Binder mutations against a PAS domain S-box-containing protein

The target is a PAS domain S-box-containing protein.

Target sequence: MNESTLELFEDLDIKVLLRVLDNLPCDVSFVDKDDNVVYFNLPREGRTFARTKLDIGRKVQKCHPPKSLHLVQKILDDFRAKKRKSADFWINFEGRFLYIRYFPVYDENGDYYGTLEVMQDVKEIQKLQGEKRLLDDENSAE

Starting minibinder sequence: DENYIIVRLNGYEIDFVALQKEYGGDGYSAAVALRNEDGDVVRKAYAFLDGDEIYVSLDEPDEDVELDLDDDELEELLRDAFEEALEEYERRRR

Predicted complex (target, then binder):
């Protein structure tokens, strides 16, 4: 993303953007440069892992059990130091296949803005085979 | 809401919000709000069950709010309350 993004989209209402993010088929959350949880989307089908307004302003470290905390902290520290470009992992959880990704977000000067988390249940994606063209299932009625 | 459980213990009302299983293990978590008799949130926390142990992570206190419990007493209260909330959560799922 470059400095002209704000100029390109200067007329985009933030409320519209937030609704666009709510239509992603994944859980999105963002912690700021001070590790505070400041944003999470509200997907139409509900979040896979629930967040509430009580999470807003909380240090992300306080949202993790002690035994995983050192891994979370290492990822955040590596993003600040630019020693890591992303982190991902995946797990089976209650019949879902969860793919979780962490991405650092920097400004145009390379200063750390925070960390983006994306979590998606990809179980049904793993089952896709062949091709389906736009609206193919509507043509079957003919 | 099945994931919103209120526990009343020792004269306090404790809300457990978004009580849910943690991914990547057998644990549970919830956001916690402690309320006074007027219904105002006087302390926030996060509670976890990890293995067979309950952990409570307290937020910083609000300077304008008085509470009769120190942090050690508050953590013990919230651990006991979370145990009760987990039992209620499981009852609702039967």

All structures and effects described here are computed predictions, and no binding has been measured.

1. What does the binder loop mutation K21P do? Predicted binding is about the same, so the starting design remains the current lead. Proline still rests against target F93 and E94 but cannot form lysine's salt bridge to E94, which suggests that this charge pair contributes little.

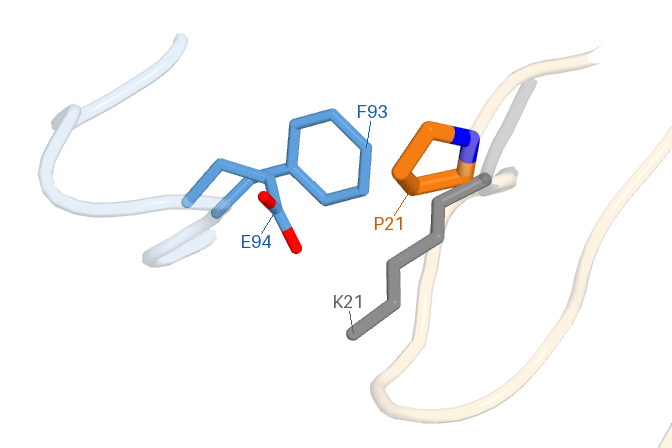
K21P beside target F93 and E94, with the old side chain in gray, the new one in orange and target residues in blue. Throughout, dashed lines are the polar contacts of just the one model drawn; some don't hold up in repeat predictions, and the text doesn't count them.

2. How does Y55G, in the binder's fifth strand, compare with the current lead? The modelled interface deteriorates, and the mutation is dropped. The tyrosine ring lies against target P66, whereas glycine has no side chain to cover it. Binder F48 also loses touch with target C63 and H64, and new contacts elsewhere apparently fail to compensate.

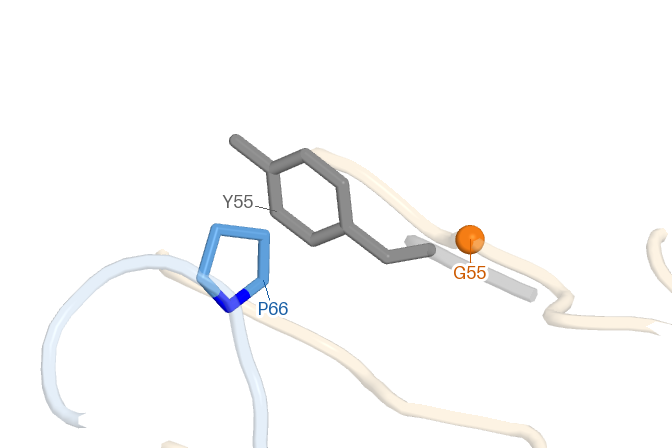
Y55G, shown with target P66.

3. What follows from F48M in the binder's fourth strand? Computed binding goes up, making this mutant the current lead. Methionine meets the same target residues as phenylalanine, C63, H64 and P65, while binder D50 gains contact with P65 and binder Y23 leaves target M119. A flexible side chain may fit this patch more comfortably than a rigid ring.

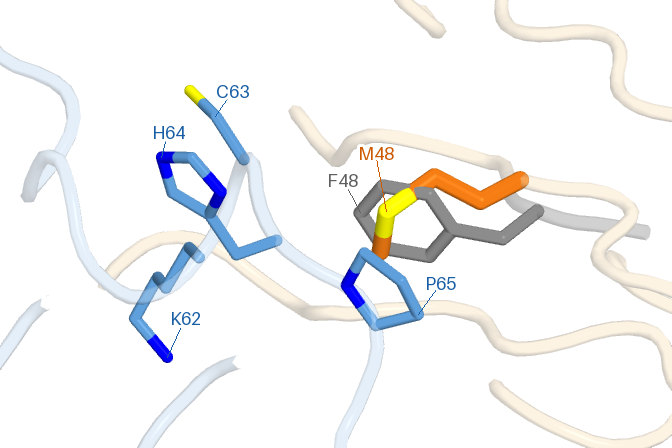
F48M, shown with target K62, C63, H64 and P65.

4. What happens when K21T is paired with A45F in the binder's fourth strand? The mutant is far inferior by the score and is discarded. It has no reliable placement on the target. In the current lead, the backbone of A45 hydrogen-bonds to target R58, and a bulky ring might disrupt that close approach, but the two mutations cannot be judged separately.

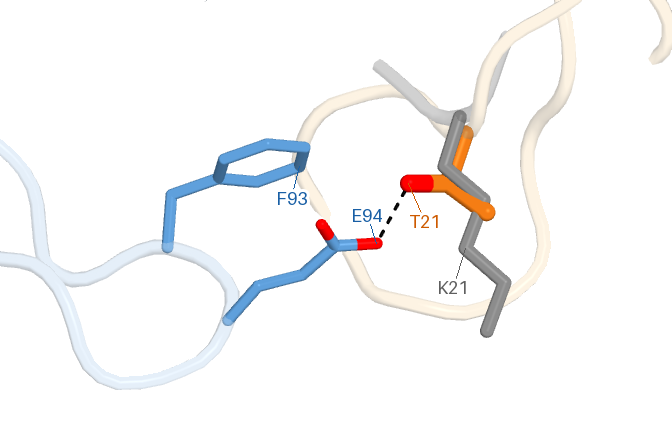
K21T, shown with target F93 and E94.

5. How does the binder fare with Y23N and Y46A? The pair is predicted to weaken binding greatly, leaving the current lead in place. How the mutant would dock is uncertain. Binder Y23 covers target F49, I91 and F93, and binder Y46 lies against target R58 and C63, so replacing both rings with small side chains probably removes too much packing.

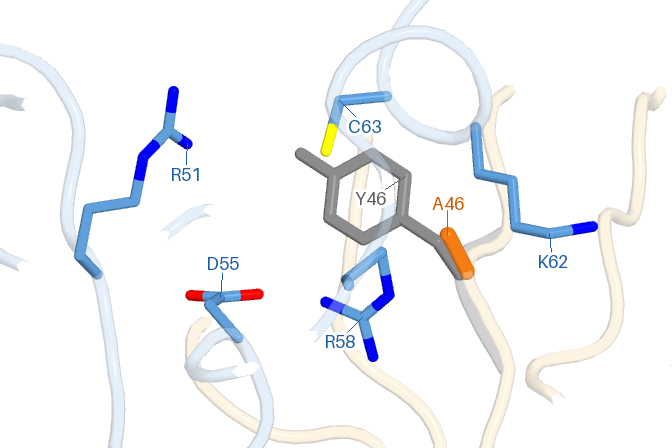
Y46A, overlaid on the earlier design's pose, with target R51, D55, R58, K62 and C63.

6. What is the effect of Y23P and G24F, neighbors in a binder loop? The modelled interface improves, and both mutations join the current lead. Proline keeps contact with target F49 and F93 but gives up I91. Where glycine only grazes target F93, phenylalanine reaches target F89, I91, I100 and M119. Covering this hydrophobic surface is a plausible source of the gain, although neither mutation is tested alone.

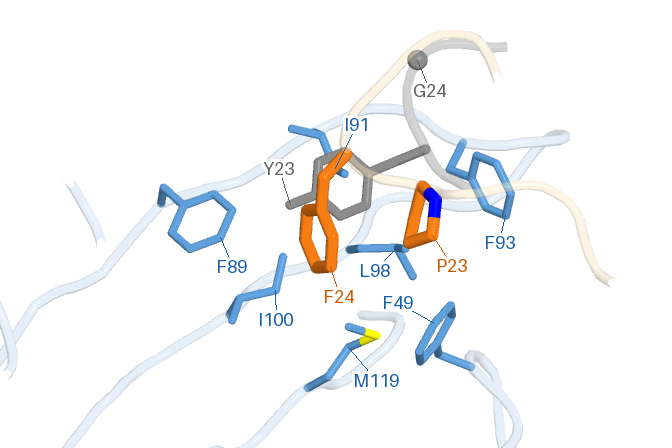
Y23P and G24F, shown with target F49, F89, I91, F93, L98, I100 and M119.

7. And if E22M is combined with P23Y, returning tyrosine to that loop? This mutant is superior by the score and becomes the current lead. Tyrosine retains target F49 and F93, adds M119 and hydrogen-bonds to E117. Binder F24 shifts from target F89, I100 and M119 to F49, H64 and P65. Methionine only brushes target F49 and F93, but it removes the glutamate's charge from beside F49, so either mutation could be helping.

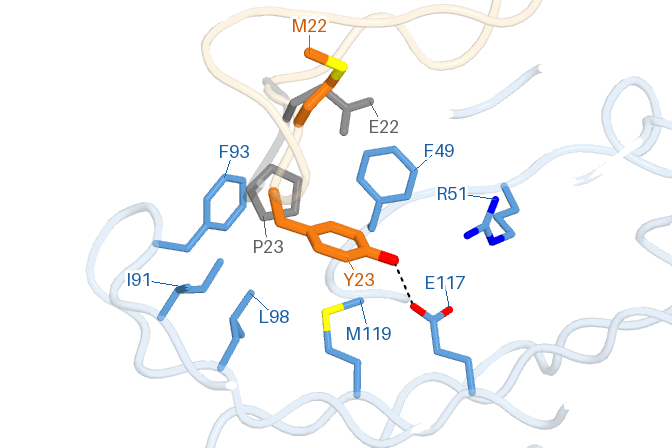
E22M and P23Y, shown with target F49, R51, I91, F93, L98, E117 and M119.

8. Where do K21I and K44A leave the binder? Computed binding goes down, and neither is kept. Isoleucine preserves the contacts with target F93 and E94, but alanine, in the fourth strand, loses its hold on target L54. The long hydrocarbon stem of K44 may help bury that leucine, though K21I could share the blame.

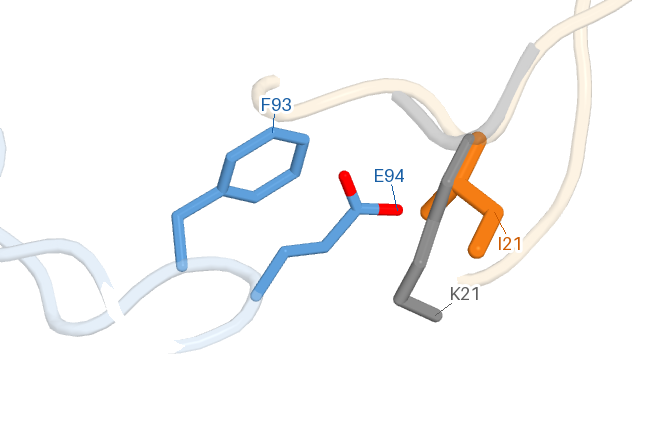
K21I, shown with target F93 and E94.

9. What comes of Y46M with D50Q, both in the binder's fourth strand? The mutant is inferior by the score, so the current lead stands. Methionine still touches target R58 but misses C63, while glutamine meets target P65 just as aspartate does. The contacts point toward the loss of tyrosine's broad ring, without ruling out a cost from glutamine.

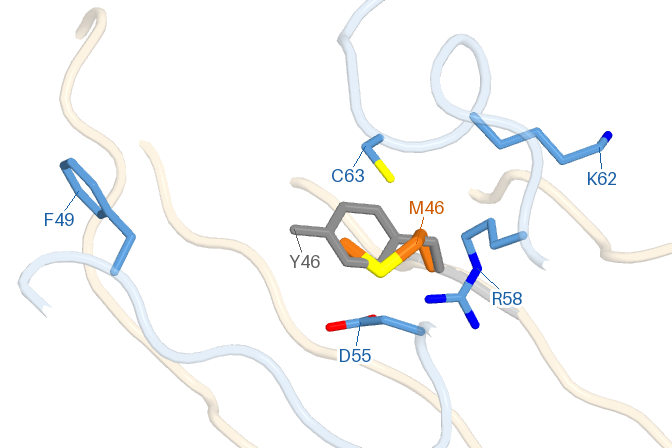
Y46M, shown with target F49, D55, R58, K62 and C63.

10. How do the binder loop mutations K21T and D59Y perform together? The modelled interface deteriorates sharply, and the pair is set aside. Threonine adds a hydrogen bond to target E94, and tyrosine forms others to target R58 and the backbone of L54. However, R58 loses both its salt bridge with binder D59 and its backbone hydrogen bond with binder A45. The new bonds seem a poor exchange for that arrangement.

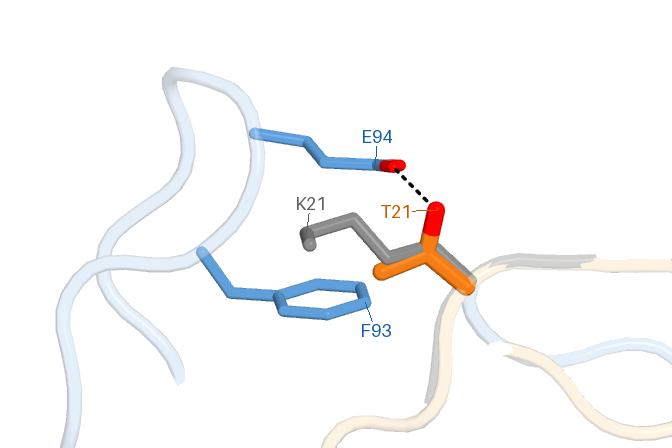
K21T, shown with target F93 and E94.

11. What does V32Y do in the binder's third strand? Predicted binding falls steeply, and valine stays. Either side chain makes only marginal contact with target L54, so direct contacts do not explain the result. Elsewhere, binder V17 leaves target T52, binder F24 leaves target F49, and the backbone bond from binder A45 to target R58 disappears. The larger residue may distort the binder's sheet or change how it sits.

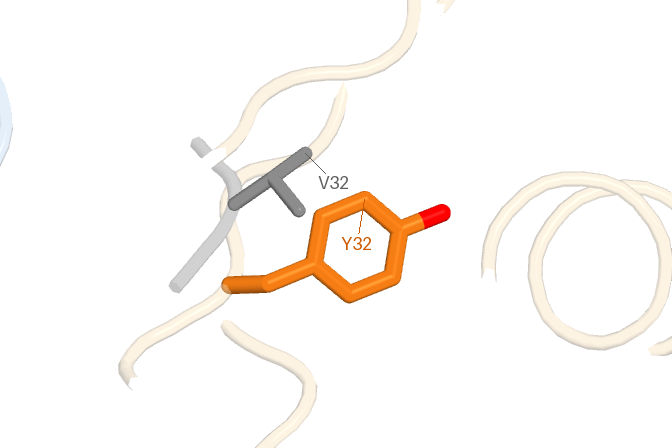
V32Y, with no target residue near enough to be drawn.

12. How does the fourth strand respond to Y46E and D50T? Computed binding drops a long way, and the current lead is unchanged. Glutamate forms a salt bridge with target R58, but it also brings a negative charge close to target D55 and gives up tyrosine's packing against R58 and C63. Threonine keeps the contact with target P65. Repulsion and lost packing probably outweigh the new bridge, though D50T is not tested separately.

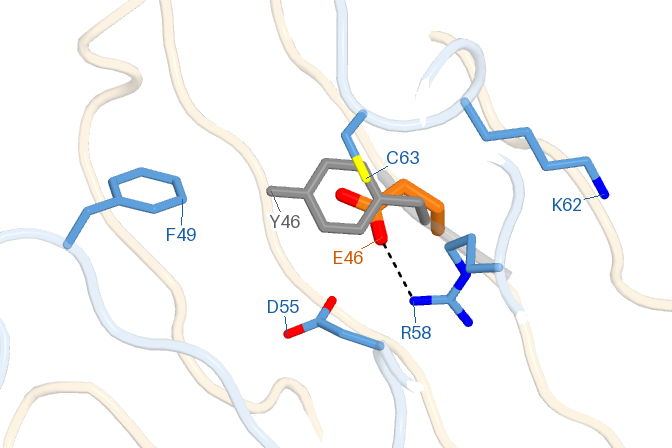
Y46E, shown with target F49, D55, R58, K62 and C63.

13. What results from the binder loop mutations Q20P and Y23F? They are predicted to weaken binding severely and are not retained. The mutant's position on the target becomes uncertain. Proline cannot donate a hydrogen bond to the backbone of target A50 as glutamine can, and phenylalanine lacks the hydroxyl that bonds to target E117. Either loss, or a stiffer loop, could be responsible.

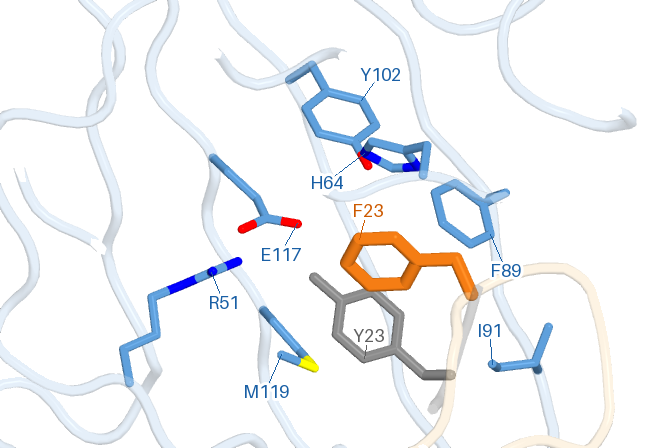
Y23F, overlaid on the earlier design's pose, with target R51, H64, F89, I91, Y102, E117 and M119.

14. What about S57G in the binder's fifth strand? The score is essentially level, and the current lead keeps its serine. Serine rests against target K62, which glycine hardly reaches, so this small side-chain contact appears dispensable.

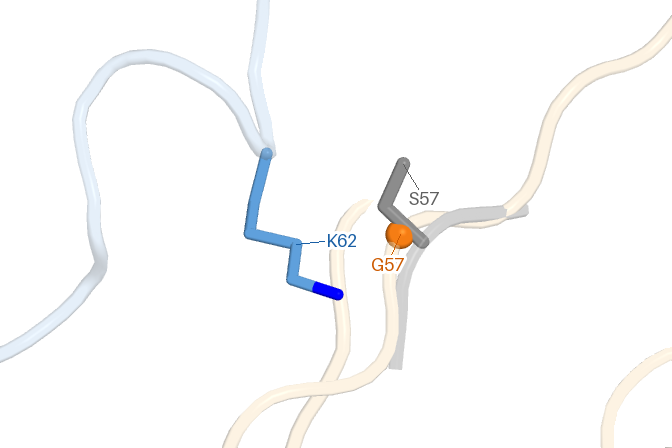
S57G, shown with target K62.

15. How does the binder do with K21M and D50Y? This mutant is markedly inferior by the score and goes no further. Methionine maintains contact with target F93 and E94, and tyrosine touches target K67 as well as P65, but binder F24 comes away from target F49. The contacts offer no clear explanation for so large a decline.

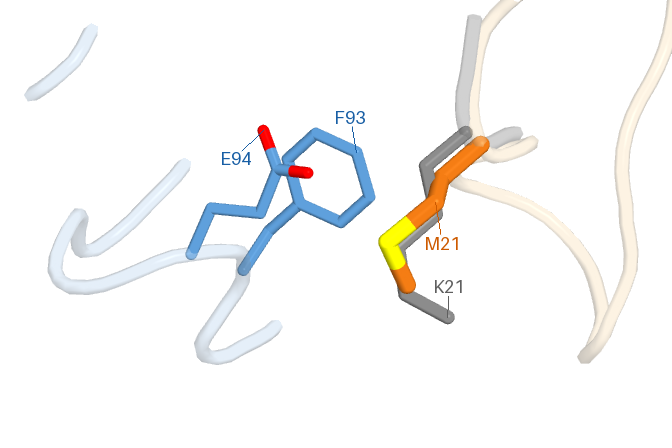
K21M, shown with target F93 and E94.

16. What happens with Q20Y and K21H, side by side in a binder loop? Computed binding goes down heavily, and both are rejected. No dependable docking arrangement emerges. Glutamine fits against target F49 and A50 and bonds to the A50 backbone, which a bulky tyrosine may be unable to do. As with Q20P, a second mutation prevents a firm attribution.

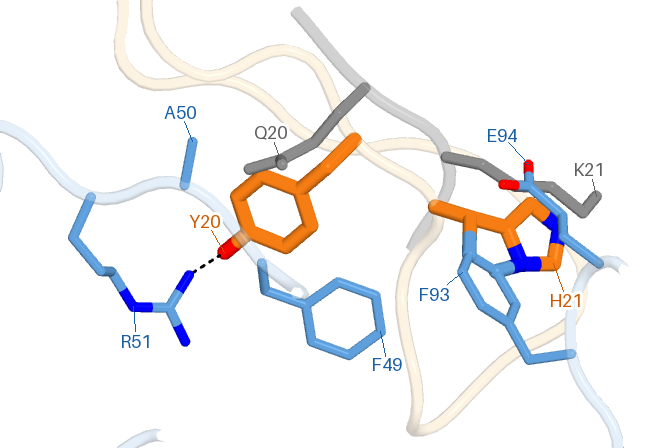
Q20Y and K21H, shown with target F49, A50, R51, F93 and E94.

17. What do K21Q and M22I do in the same loop? The modelled interface deteriorates, so the current lead is retained. Glutamine still meets target F93 and E94, isoleucine skims target F49 and F93 as methionine does, and binder Y23 gains target I91. These contacts leave the decline unexplained.

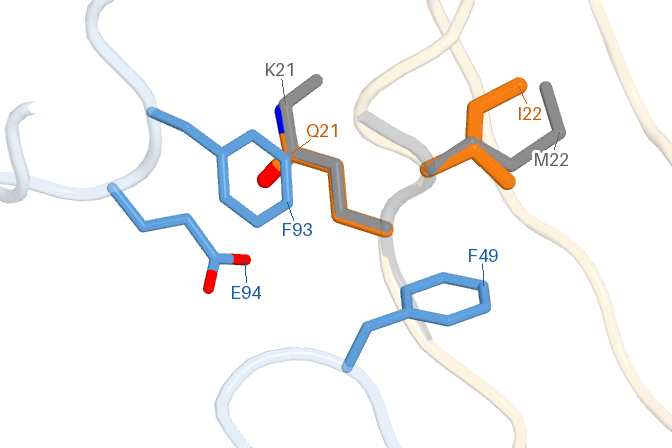
K21Q and M22I, shown with target F49, F93 and E94.

The best design overall is mutant 7, which carries E22M, G24F and F48M, with tyrosine restored at position 23. It is far superior to the start by the score, and its interface is predicted with confidence.

Final sequence: DENYIIVRLNGYEIDFVALQKMYFGDGYSAAVALRNEDGDVVRKAYAMLDGDEIYVSLDEPDEDVELDLDDDELEELLRDAFEEALEEYERRRR

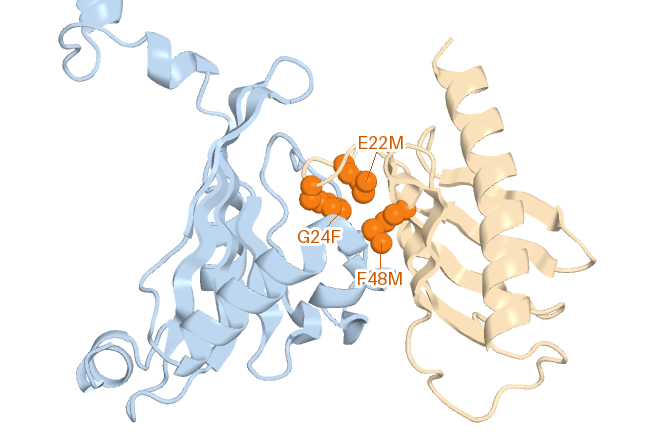
The final complex, with the target in pale blue, the binder in pale orange and side chains that differ from the start as orange spheres.

The predictions favor a binder loop with aromatic Y23 and F24 around target F49, with Y23 also reaching target F93 and M119 and hydrogen-bonding to E117. Beside them, they favor uncharged M22 and a Q20 that bonds to the backbone of target A50. Binder position 21 tolerates proline in the starting design, but every paired mutant that replaces its lysine does worse, so lysine is the cautious choice.

Along the binder's strands, the predictions favor flexible, hydrophobic M48 against target C63, H64 and P65, a tyrosine at 46 against target R58 and C63, and another at 55 over target P66. Binder V17, A31, A33 and the stem of K44 supply nonpolar cover for target L54. Backbone hydrogen bonds join binder A45 to target R58 and binder L58 to target K62, and acidic binder D59 pairs with target R58.

The predictions clearly disfavor glycine at binder position 55 and tyrosine at 32. With less certainty, because the evidence comes from paired mutations, they argue against negative charge at 46, alanine at 44, bulk at 45, and replacing Q20, D50 or D59.